Our target was the ubiquitin thioesterase OTU from Trebouxiophyceae, and the starting binder was an 82-residue minibinder.

Target sequence: MTRRATQVPFTEKLKVVKIQGDGRCMFRAIAQGLARNKGIFLGPEVEVQEADQLRGAVTEGLCRSKKRRADFKEALVSIQTEDSLDNYCRRLQNPSFWGGEPELLVLSKMLRVPIYVYTKEQGFAAGYSPLYKVGEKFAKAGKDWKKRKPVKLLYSNGNHYDLLTG

Starting binder sequence: NRELEREIAELLEIASNIGVRWLRHPATRAREVRKIRKAVVFNLEGLAREFGDPDLAGRAEEIADEFIVRVRAAADEAIRQQ

Modelled complex:
Amino acid sequence: MTRRATQVPFTEKLKVVKIQGDGRCMFRAIAQGLARNKGIFLGPEVEVQEADQLRGAVTEGLCRSKKRRADFKEALVSIQTEDSLDNYCRRLQNPSFWGGEPELLVLSKMLRVPIYVYTKEQGFAAGYSPLYKVGEKFAKAGKDWKKRKPVKLLYSNGNHYDLLTG
Amino acid sequence: NRELEREIAELLEIASNIGVRWLRHPATRAREVRKIRKAVVFNLEGLAREFGDPDLAGRAEEIADEFIVRVRAAADEAIRQQ
């Protein structure tokens, strides 16, 4: 989509790490990003395992108990803009279900990590424009958490996520 | 009912945070307004059933409309601060 005409242009230099384009892609990108923030590069088999564990964590947070899901009210409201919780939870069990904002909200809160989503800037400046950010508070030290390096994602084609490093 | 009032306030605060993020893009704003409004109405009706409050059920759309006015203003202010 077009750039935000009135915002300060994004100038951060980031490099794209291509992620396999399947239903796991957002979870793969997050798993790889978390590992790379620690200096670890995930191979293909471990990336799949970690991606599936992240999907499982979302399932545990939203779909198993009323007490647990009470911690993720923003994700629940986001889901309910398009789906019932019951139907969402059924669809989430499918590894081909493409992740999105509700899963980012849950994972950021569970892992206490900022997750920032960018899109490729069109026009004059090469770079990436922030589309939205979750868990921004975790980018700074707080009373009950330590400063964490963000996981940065590149959103494209209406459904795909790659990883941004820099 | 004070508990119900607290739940409504929490719902609207959550929806406001979502709205400030989603309503920043003029090209998609109208679509996102409809989605957020629908979610707010759905959740107000759920609270009405949980607490047995038919007056809330009857006012859910009115409350959502008032909320949408406020969240559009908040999103506009957030854009000016970028």

Everything said here about binding, structures and outcomes alike, was computed; none of it was measured.

## Variant 1: E10D, I18F, K35M, A39G

The first variant carried four substitutions: E10D and I18F in the binder's helix 1, K35M and A39G in its helix 2. The starting binder had no reliably modelled placement on the target, so no contacts could be assigned to the old residues.

The set was disfavored by the calculation, and the starting design remained the current lead. The new side chains had no dependable placement either. With nothing to compare on either side, the contacts could not explain the drop, nor say which of the four mattered.

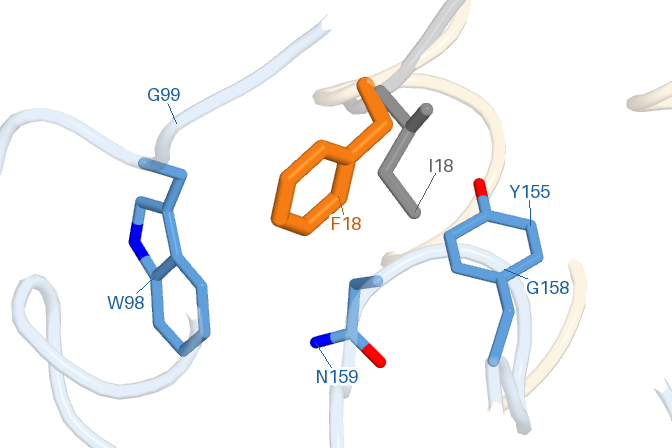
I18F, with the old binder laid onto the new pose: old side chain gray, new one orange, and target residues Trp98, Gly99, Tyr155, Gly158 and Asn159 blue. Here and below, any dashes link polar atoms that lie close in one sampled model; only those that persist from model to model count as bonds in the text.

## Variant 2: N17Q, F42Y

Next came N17Q in helix 1, which lengthened a polar side chain, and F42Y in helix 2, which added a hydroxyl to an aromatic ring. Neither Asn17 nor Phe42 had a trustworthy contact in the current lead, still the starting design.

The modelled interface deteriorated, and neither substitution was kept. Gln17 and Tyr42 were not placed reliably, so the contacts again offered no reason.

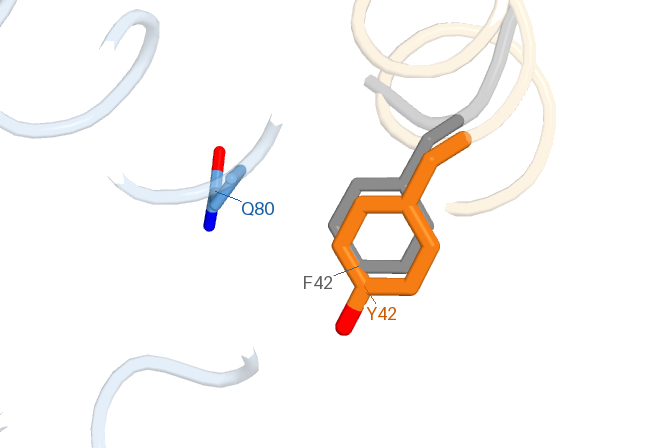
F42Y in the binder's helix 2, with target residue Gln80.

## Variant 3: E7D, A39L

This variant paired E7D, which shortened an acidic side chain in helix 1, with A39L, which put a larger hydrophobic one in helix 2. As before, the old residues had no contacts we could rely on.

The calculation disfavored the pair, and the current lead stayed as it was. Asp7 and Leu39 gained no dependable contacts, and the result could not be divided between them.

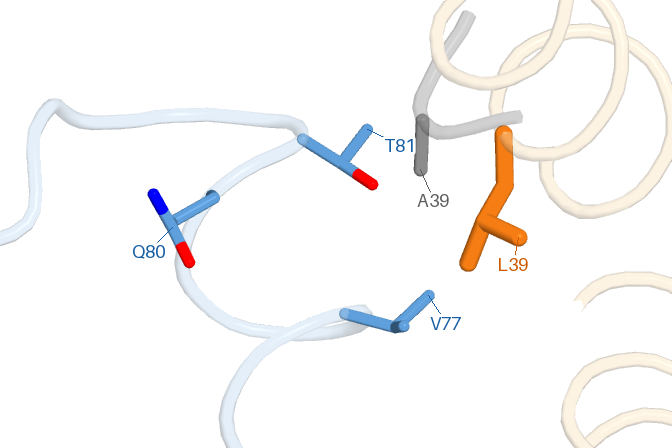
A39L in the binder's helix 2, with target residues Val77, Gln80 and Thr81.

## Variant 4: W22K, H25R

Here W22K replaced a large aromatic residue in helix 1 with a charged one, and H25R changed the loop that follows. Trp22 and His25 had no reliable contacts beforehand.

This pair was strongly favored by the calculation and became the current lead. The binder now had a confident modelled placement, in which Lys22 formed salt bridges with the target's Glu82 and Glu101. Arg25 held no steady contact. Opposite charges meeting at position 22 probably helped, though the two substitutions were not separated.

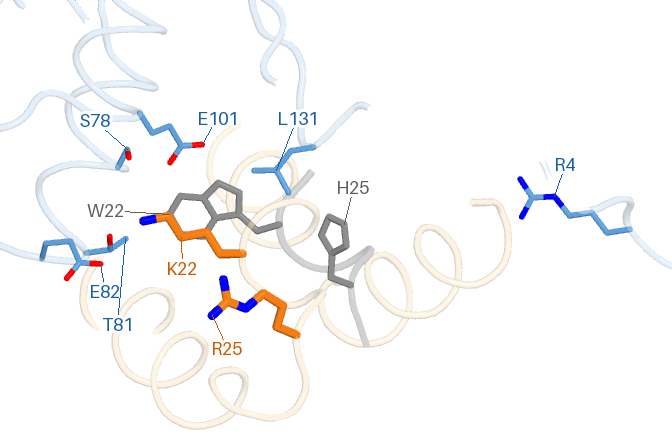
W22K and H25R, with target residues Arg4, Ser78, Thr81, Glu82, Glu101 and Leu131.

## Variant 5: E7D, A39I

With contacts now modelled, the old residues could be described. E7D altered a glutamate that formed a salt bridge with the target's Lys73. A39I altered a small alanine that packed against the target's Gln80 and Thr81.

The modelled interface deteriorated badly, and the current lead was retained. Neither new residue was reliably placed. Isoleucine may have been too bulky for the spot alanine occupied, but E7D changed at the same time.

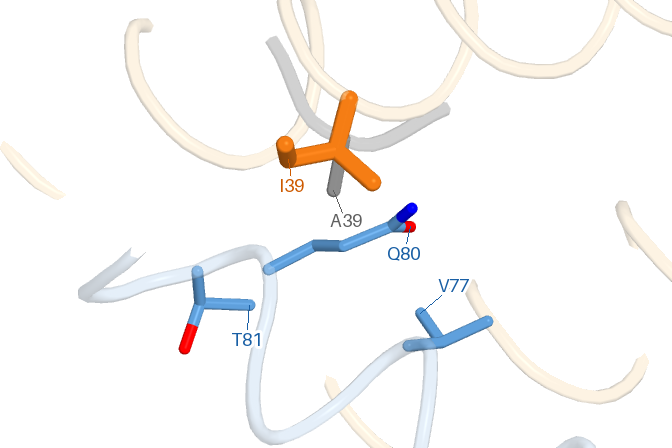
A39I in the binder's helix 2, with target residues Val77, Gln80 and Thr81.

## Variant 6: N17Y, K22Q, I36F, R80K

Four substitutions came together. N17Y replaced an asparagine that only grazed the target's Glu74, and K22Q replaced the lysine bridging to Glu82 and Glu101. I36F changed an isoleucine at the edge of Thr81, and R80K, in helix 3, changed an arginine without steady target contact.

The calculation disfavored this set by a wide margin, so none was carried forward. The confident placement was gone. Glutamine is uncharged and cannot form Lys22's salt bridges, a likely contributor, although the other three changes may have added to the damage.

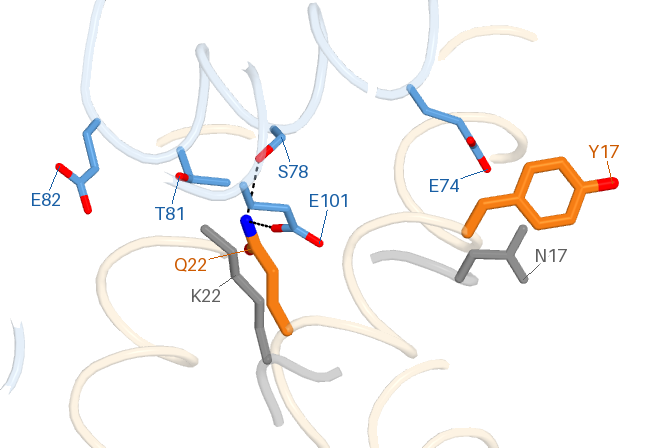
N17Y and K22Q in the binder's helix 1, with target residues Glu74, Ser78, Thr81, Glu82 and Glu101.

## Variant 7: K35I, Q82W

K35I replaced a helix 2 lysine that packed on the target's Thr81 and Glu82 and formed a salt bridge with Glu82. Q82W changed the binder's final residue, which had no steady target contact.

The modelled interface was again far worse, and the current lead stood. No reliable contacts remained for either new residue. Isoleucine has no charge to offer Glu82, which probably counted against it; any effect of Trp82 could not be separated.

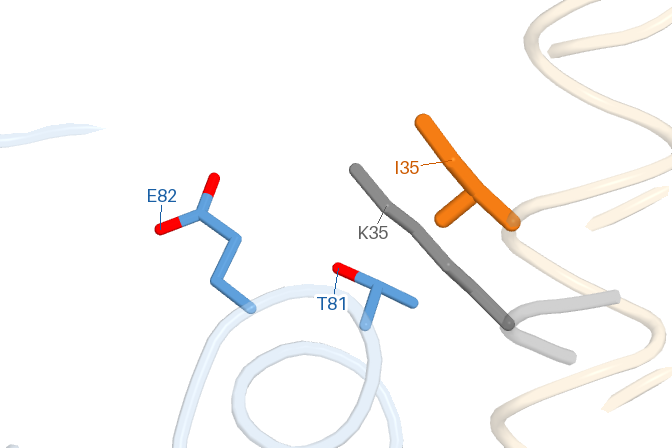
K35I in the binder's helix 2, with target residues Thr81 and Glu82.

## Variant 8: K22W, A73P

K22W returned tryptophan to position 22, where lysine bridged to Glu82 and Glu101. A73P placed a proline in helix 3, at a position with no steady target contact.

The pair was disfavored by the calculation, and lysine stayed in the current lead. This time the model still gave contacts, in a shifted pose. Trp22 packed on the target's Thr81 and Glu101 and hydrogen-bonded to Glu101, while the binder's Arg25 packed on Leu131. The Glu7 to Lys73 salt bridge disappeared, as did an unfavorable closeness between the binder's Glu32 and the target's Glu82. Packing by an uncharged ring probably did not make up for the lost salt bridges, though A73P was also present.

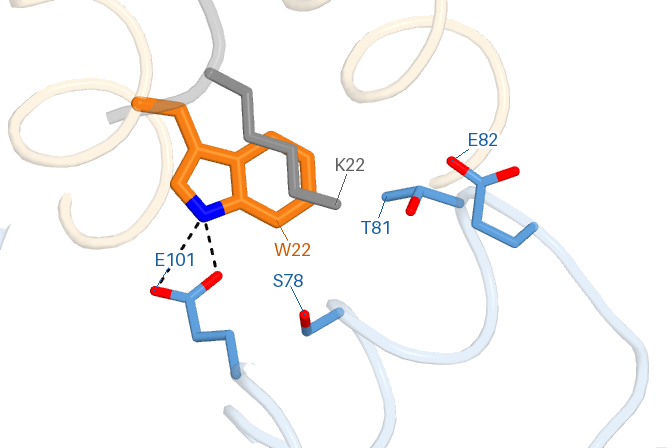
K22W in the binder's helix 1, with target residues Ser78, Thr81, Glu82 and Glu101.

## Variant 9: E10A, A39S

E10A removed a helix 1 glutamate that packed on the target's Lys73 and formed a salt bridge with it. A39S added a hydroxyl to the alanine packed against Gln80 and Thr81.

The modelled interface deteriorated severely, and both old residues were kept. Neither replacement was reliably placed. Losing the negative charge opposite Lys73 is a plausible cause, but the test could not clear serine of blame.

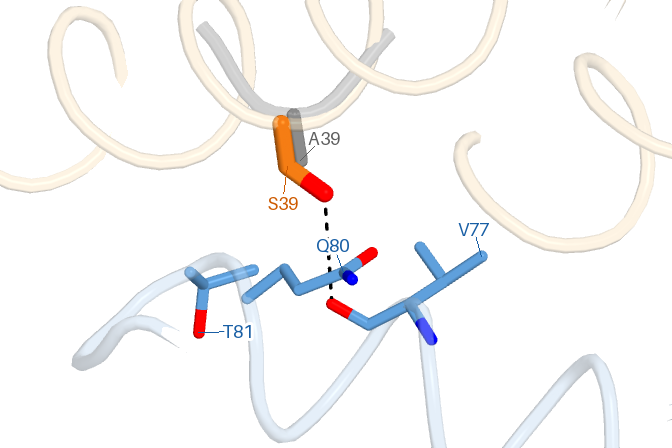
A39S in the binder's helix 2, with target residues Val77, Gln80 and Thr81.

## Variant 10: E7D, Q81H

E7D came back, again changing the glutamate bridged to Lys73. Its partner, Q81H, sat near the end of helix 3, where glutamine had no steady target contact.

The calculation saw essentially no difference, and the current lead was left alone. Asp7 lost the steady contact with Lys73, perhaps because its side chain is shorter, and His81 made none. That salt bridge therefore seemed dispensable in this pairing, which shifted suspicion for the earlier E7D and A39I failure toward position 39.

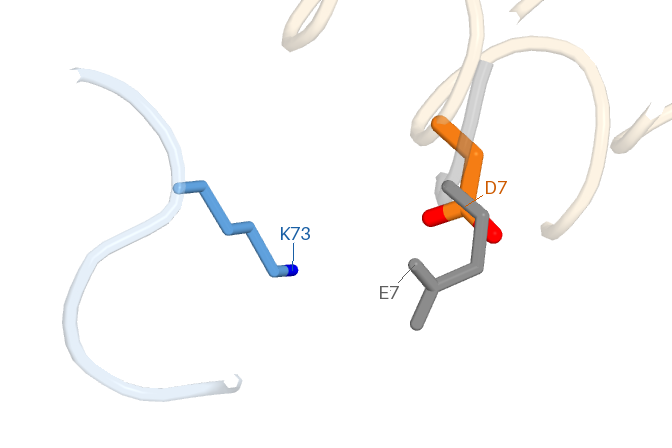
E7D in the binder's helix 1, with target residue Lys73.

## Variant 11: E7K, K35R, I36D, N43E

E7K reversed the charge that had bridged to Lys73. K35R kept a positive charge where lysine packed on Thr81 and Glu82 and bridged to Glu82. I36D put a charge in place of an isoleucine just reaching Thr81, and N43E replaced an asparagine hydrogen-bonded to Gln80.

The set was strongly disfavored by the calculation, leaving the current lead in place. Its contacts could no longer be modelled with confidence. Lys7 would have set like charges against each other near Lys73, one possible reason among four changes. K35R could not be judged on its own.

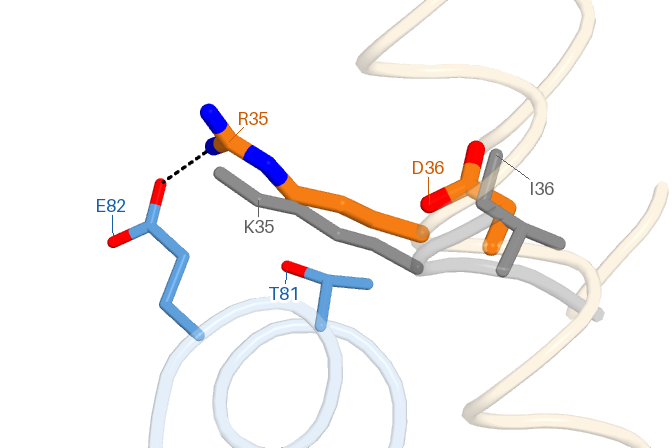
K35R and I36D in the binder's helix 2, with target residues Thr81 and Glu82.

## Variant 12: R21H, K35Q, N43L, Q81E

R21H replaced a helix 1 arginine that bridged to the target's Glu74 and Glu101 and packed on Tyr132. K35Q removed the charge facing Glu82, N43L removed the polar group bonded to Gln80, and Q81E changed a residue without steady target contact.

The modelled interface collapsed, and nothing was carried forward. None of the new residues had a reliable contact. Weakened positive charge opposite the target's glutamates is the likeliest common thread, though the individual shares remained unknown.

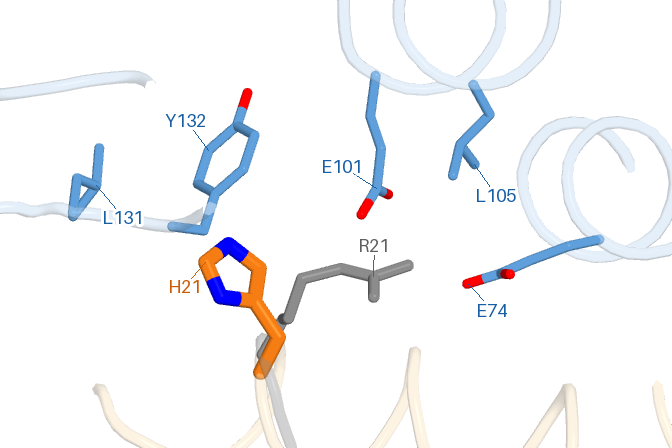
R21H, with the variant laid onto the earlier design's pose, and target residues Glu74, Glu101, Leu105, Leu131 and Tyr132.

## Variant 13: L11Q, A39E

L11Q made a helix 1 leucine polar where it lightly touched the target's Val77. A39E placed a longer, negatively charged side chain where alanine packed on Gln80 and Thr81.

The calculation disfavored the pair heavily, and the current lead survived unchanged. No dependable contacts were left. Glutamate's added size and charge probably suited alanine's packed position poorly, but L11Q may have contributed.

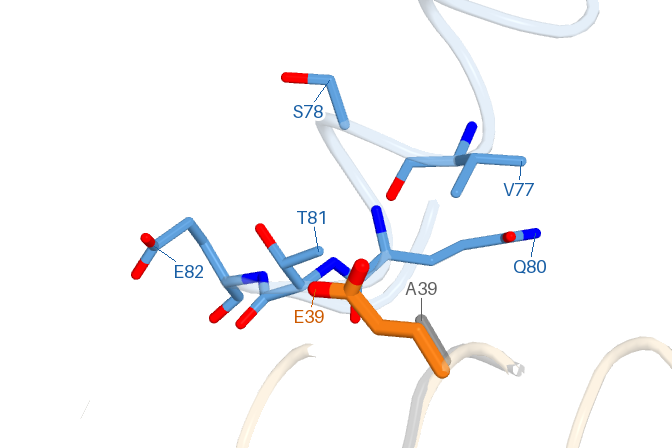
A39E, with the variant laid onto the earlier design's pose, and target residues Val77, Ser78, Gln80, Thr81 and Glu82.

## Variant 14: K22R, I79L

K22R exchanged one positive side chain for another at the position bridging to Glu82 and Glu101. I79L was a swap between hydrophobic residues in helix 3, away from any steady target contact.

The modelled interface improved greatly, and both substitutions entered the current lead. Arg22 hydrogen-bonded to the target's Ser78 and Thr81, packed on Thr81 and kept the salt bridge with Glu101. Nearby, the binder's Arg21 also packed on Val134. Arginine's larger polar, charged group probably allowed the wider set of contacts, though I79L was not tested separately.

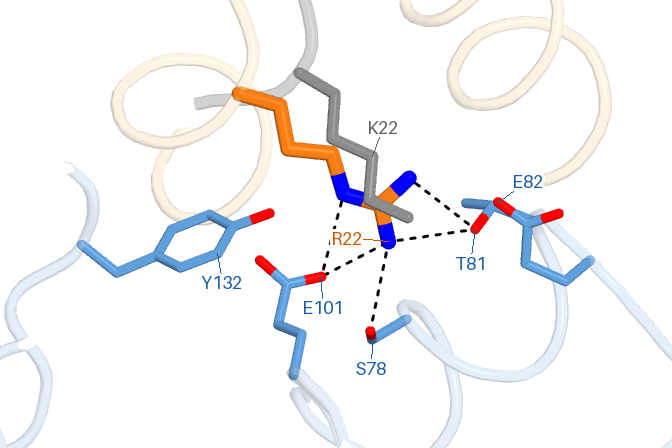
K22R in the binder's helix 1, with target residues Ser78, Thr81, Glu82, Glu101 and Tyr132.

## Variant 15: R24K, L79Y

R24K kept the positive charge at a loop position, and L79Y introduced an aromatic ring with a hydroxyl in helix 3. Neither Arg24 nor Leu79 had a steady target contact.

The calculation rated the variant level with the current lead, which was not replaced. Lys24 and Tyr79 made no steady contacts either, consistent with the flat result.

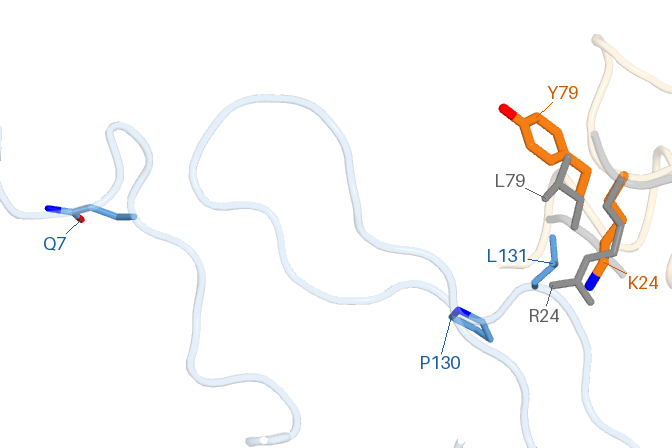
R24K and L79Y, with target residues Gln7, Pro130 and Leu131.

## Variant 16: V20K, A27E, P54D, F67M

These four substitutions all lay away from the target: V20K in helix 1, A27E in the following loop, and P54D and F67M in helix 3. None of the old residues touched it steadily.

The set was favored by the calculation, and all four were carried forward. The new residues made no steady target contacts, so the interface did not explain the gain. It may have come from the binder itself, but which substitution mattered was not resolved.

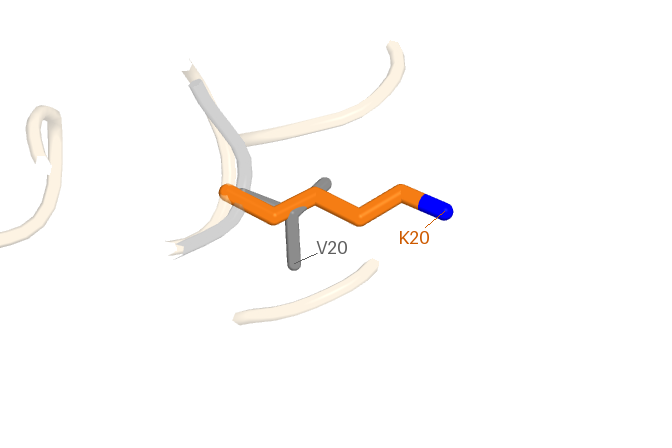
V20K in the binder's helix 1, with no target residue close enough to be drawn.

## The final design

The last variant was the overall best, ranked far above the starting design by the calculation.

Final binder sequence: NRELEREIAELLEIASNIGKRRLRRPETRAREVRKIRKAVVFNLEGLAREFGDDDLAGRAEEIADEMIVRVRAAADEALRQQ

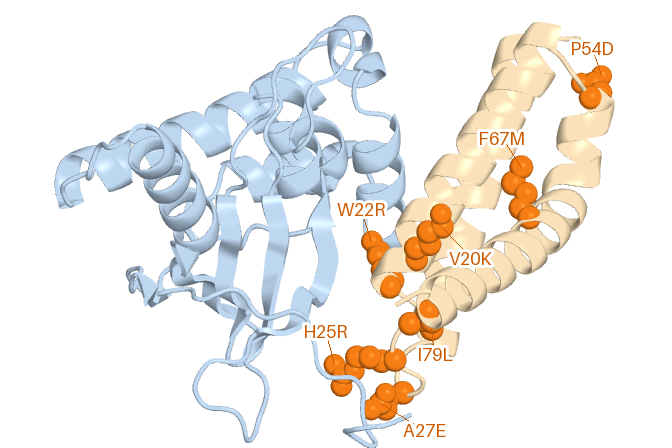
The whole final complex, with the target pale blue, the binder pale orange, and the side chains that differ from the start shown as orange spheres.

## What this target wants from a binder

The predictions favored positive charge facing the target's Glu74, Glu82 and Glu101. Position 22 gave the clearest evidence: lysine and then arginine came with large gains, while glutamine and tryptophan came with losses. Arg21 and Lys35 served the same acidic surface, and variants that removed their charge did badly, always alongside other changes.

Near Lys73, the predictions favored negative charge. Glu10 looked valuable, though its loss was tested only in company. Glu7 was more forgiving: aspartate passed once without cost.

Position 39 called for a small, nonpolar residue. Alanine packed on Gln80 and Thr81, and every replacement tried, from glycine to glutamate, came in a losing variant, none of them tested alone.

In the final model, Ile14 and Ile18 packed around Val77, Phe42 packed on Gln80, and Asn17 and Asn43 hydrogen-bonded to Glu74 and Gln80. Keeping those hydrophobic and polar roles is sensible, but the evidence is thinner; Ile14 was never varied.

What to avoid, then, is uncharged residues opposite the glutamates, positive charge beside Lys73, and bulk or charge at position 39. Positions away from the target deserve attention too, since the final gain came from there.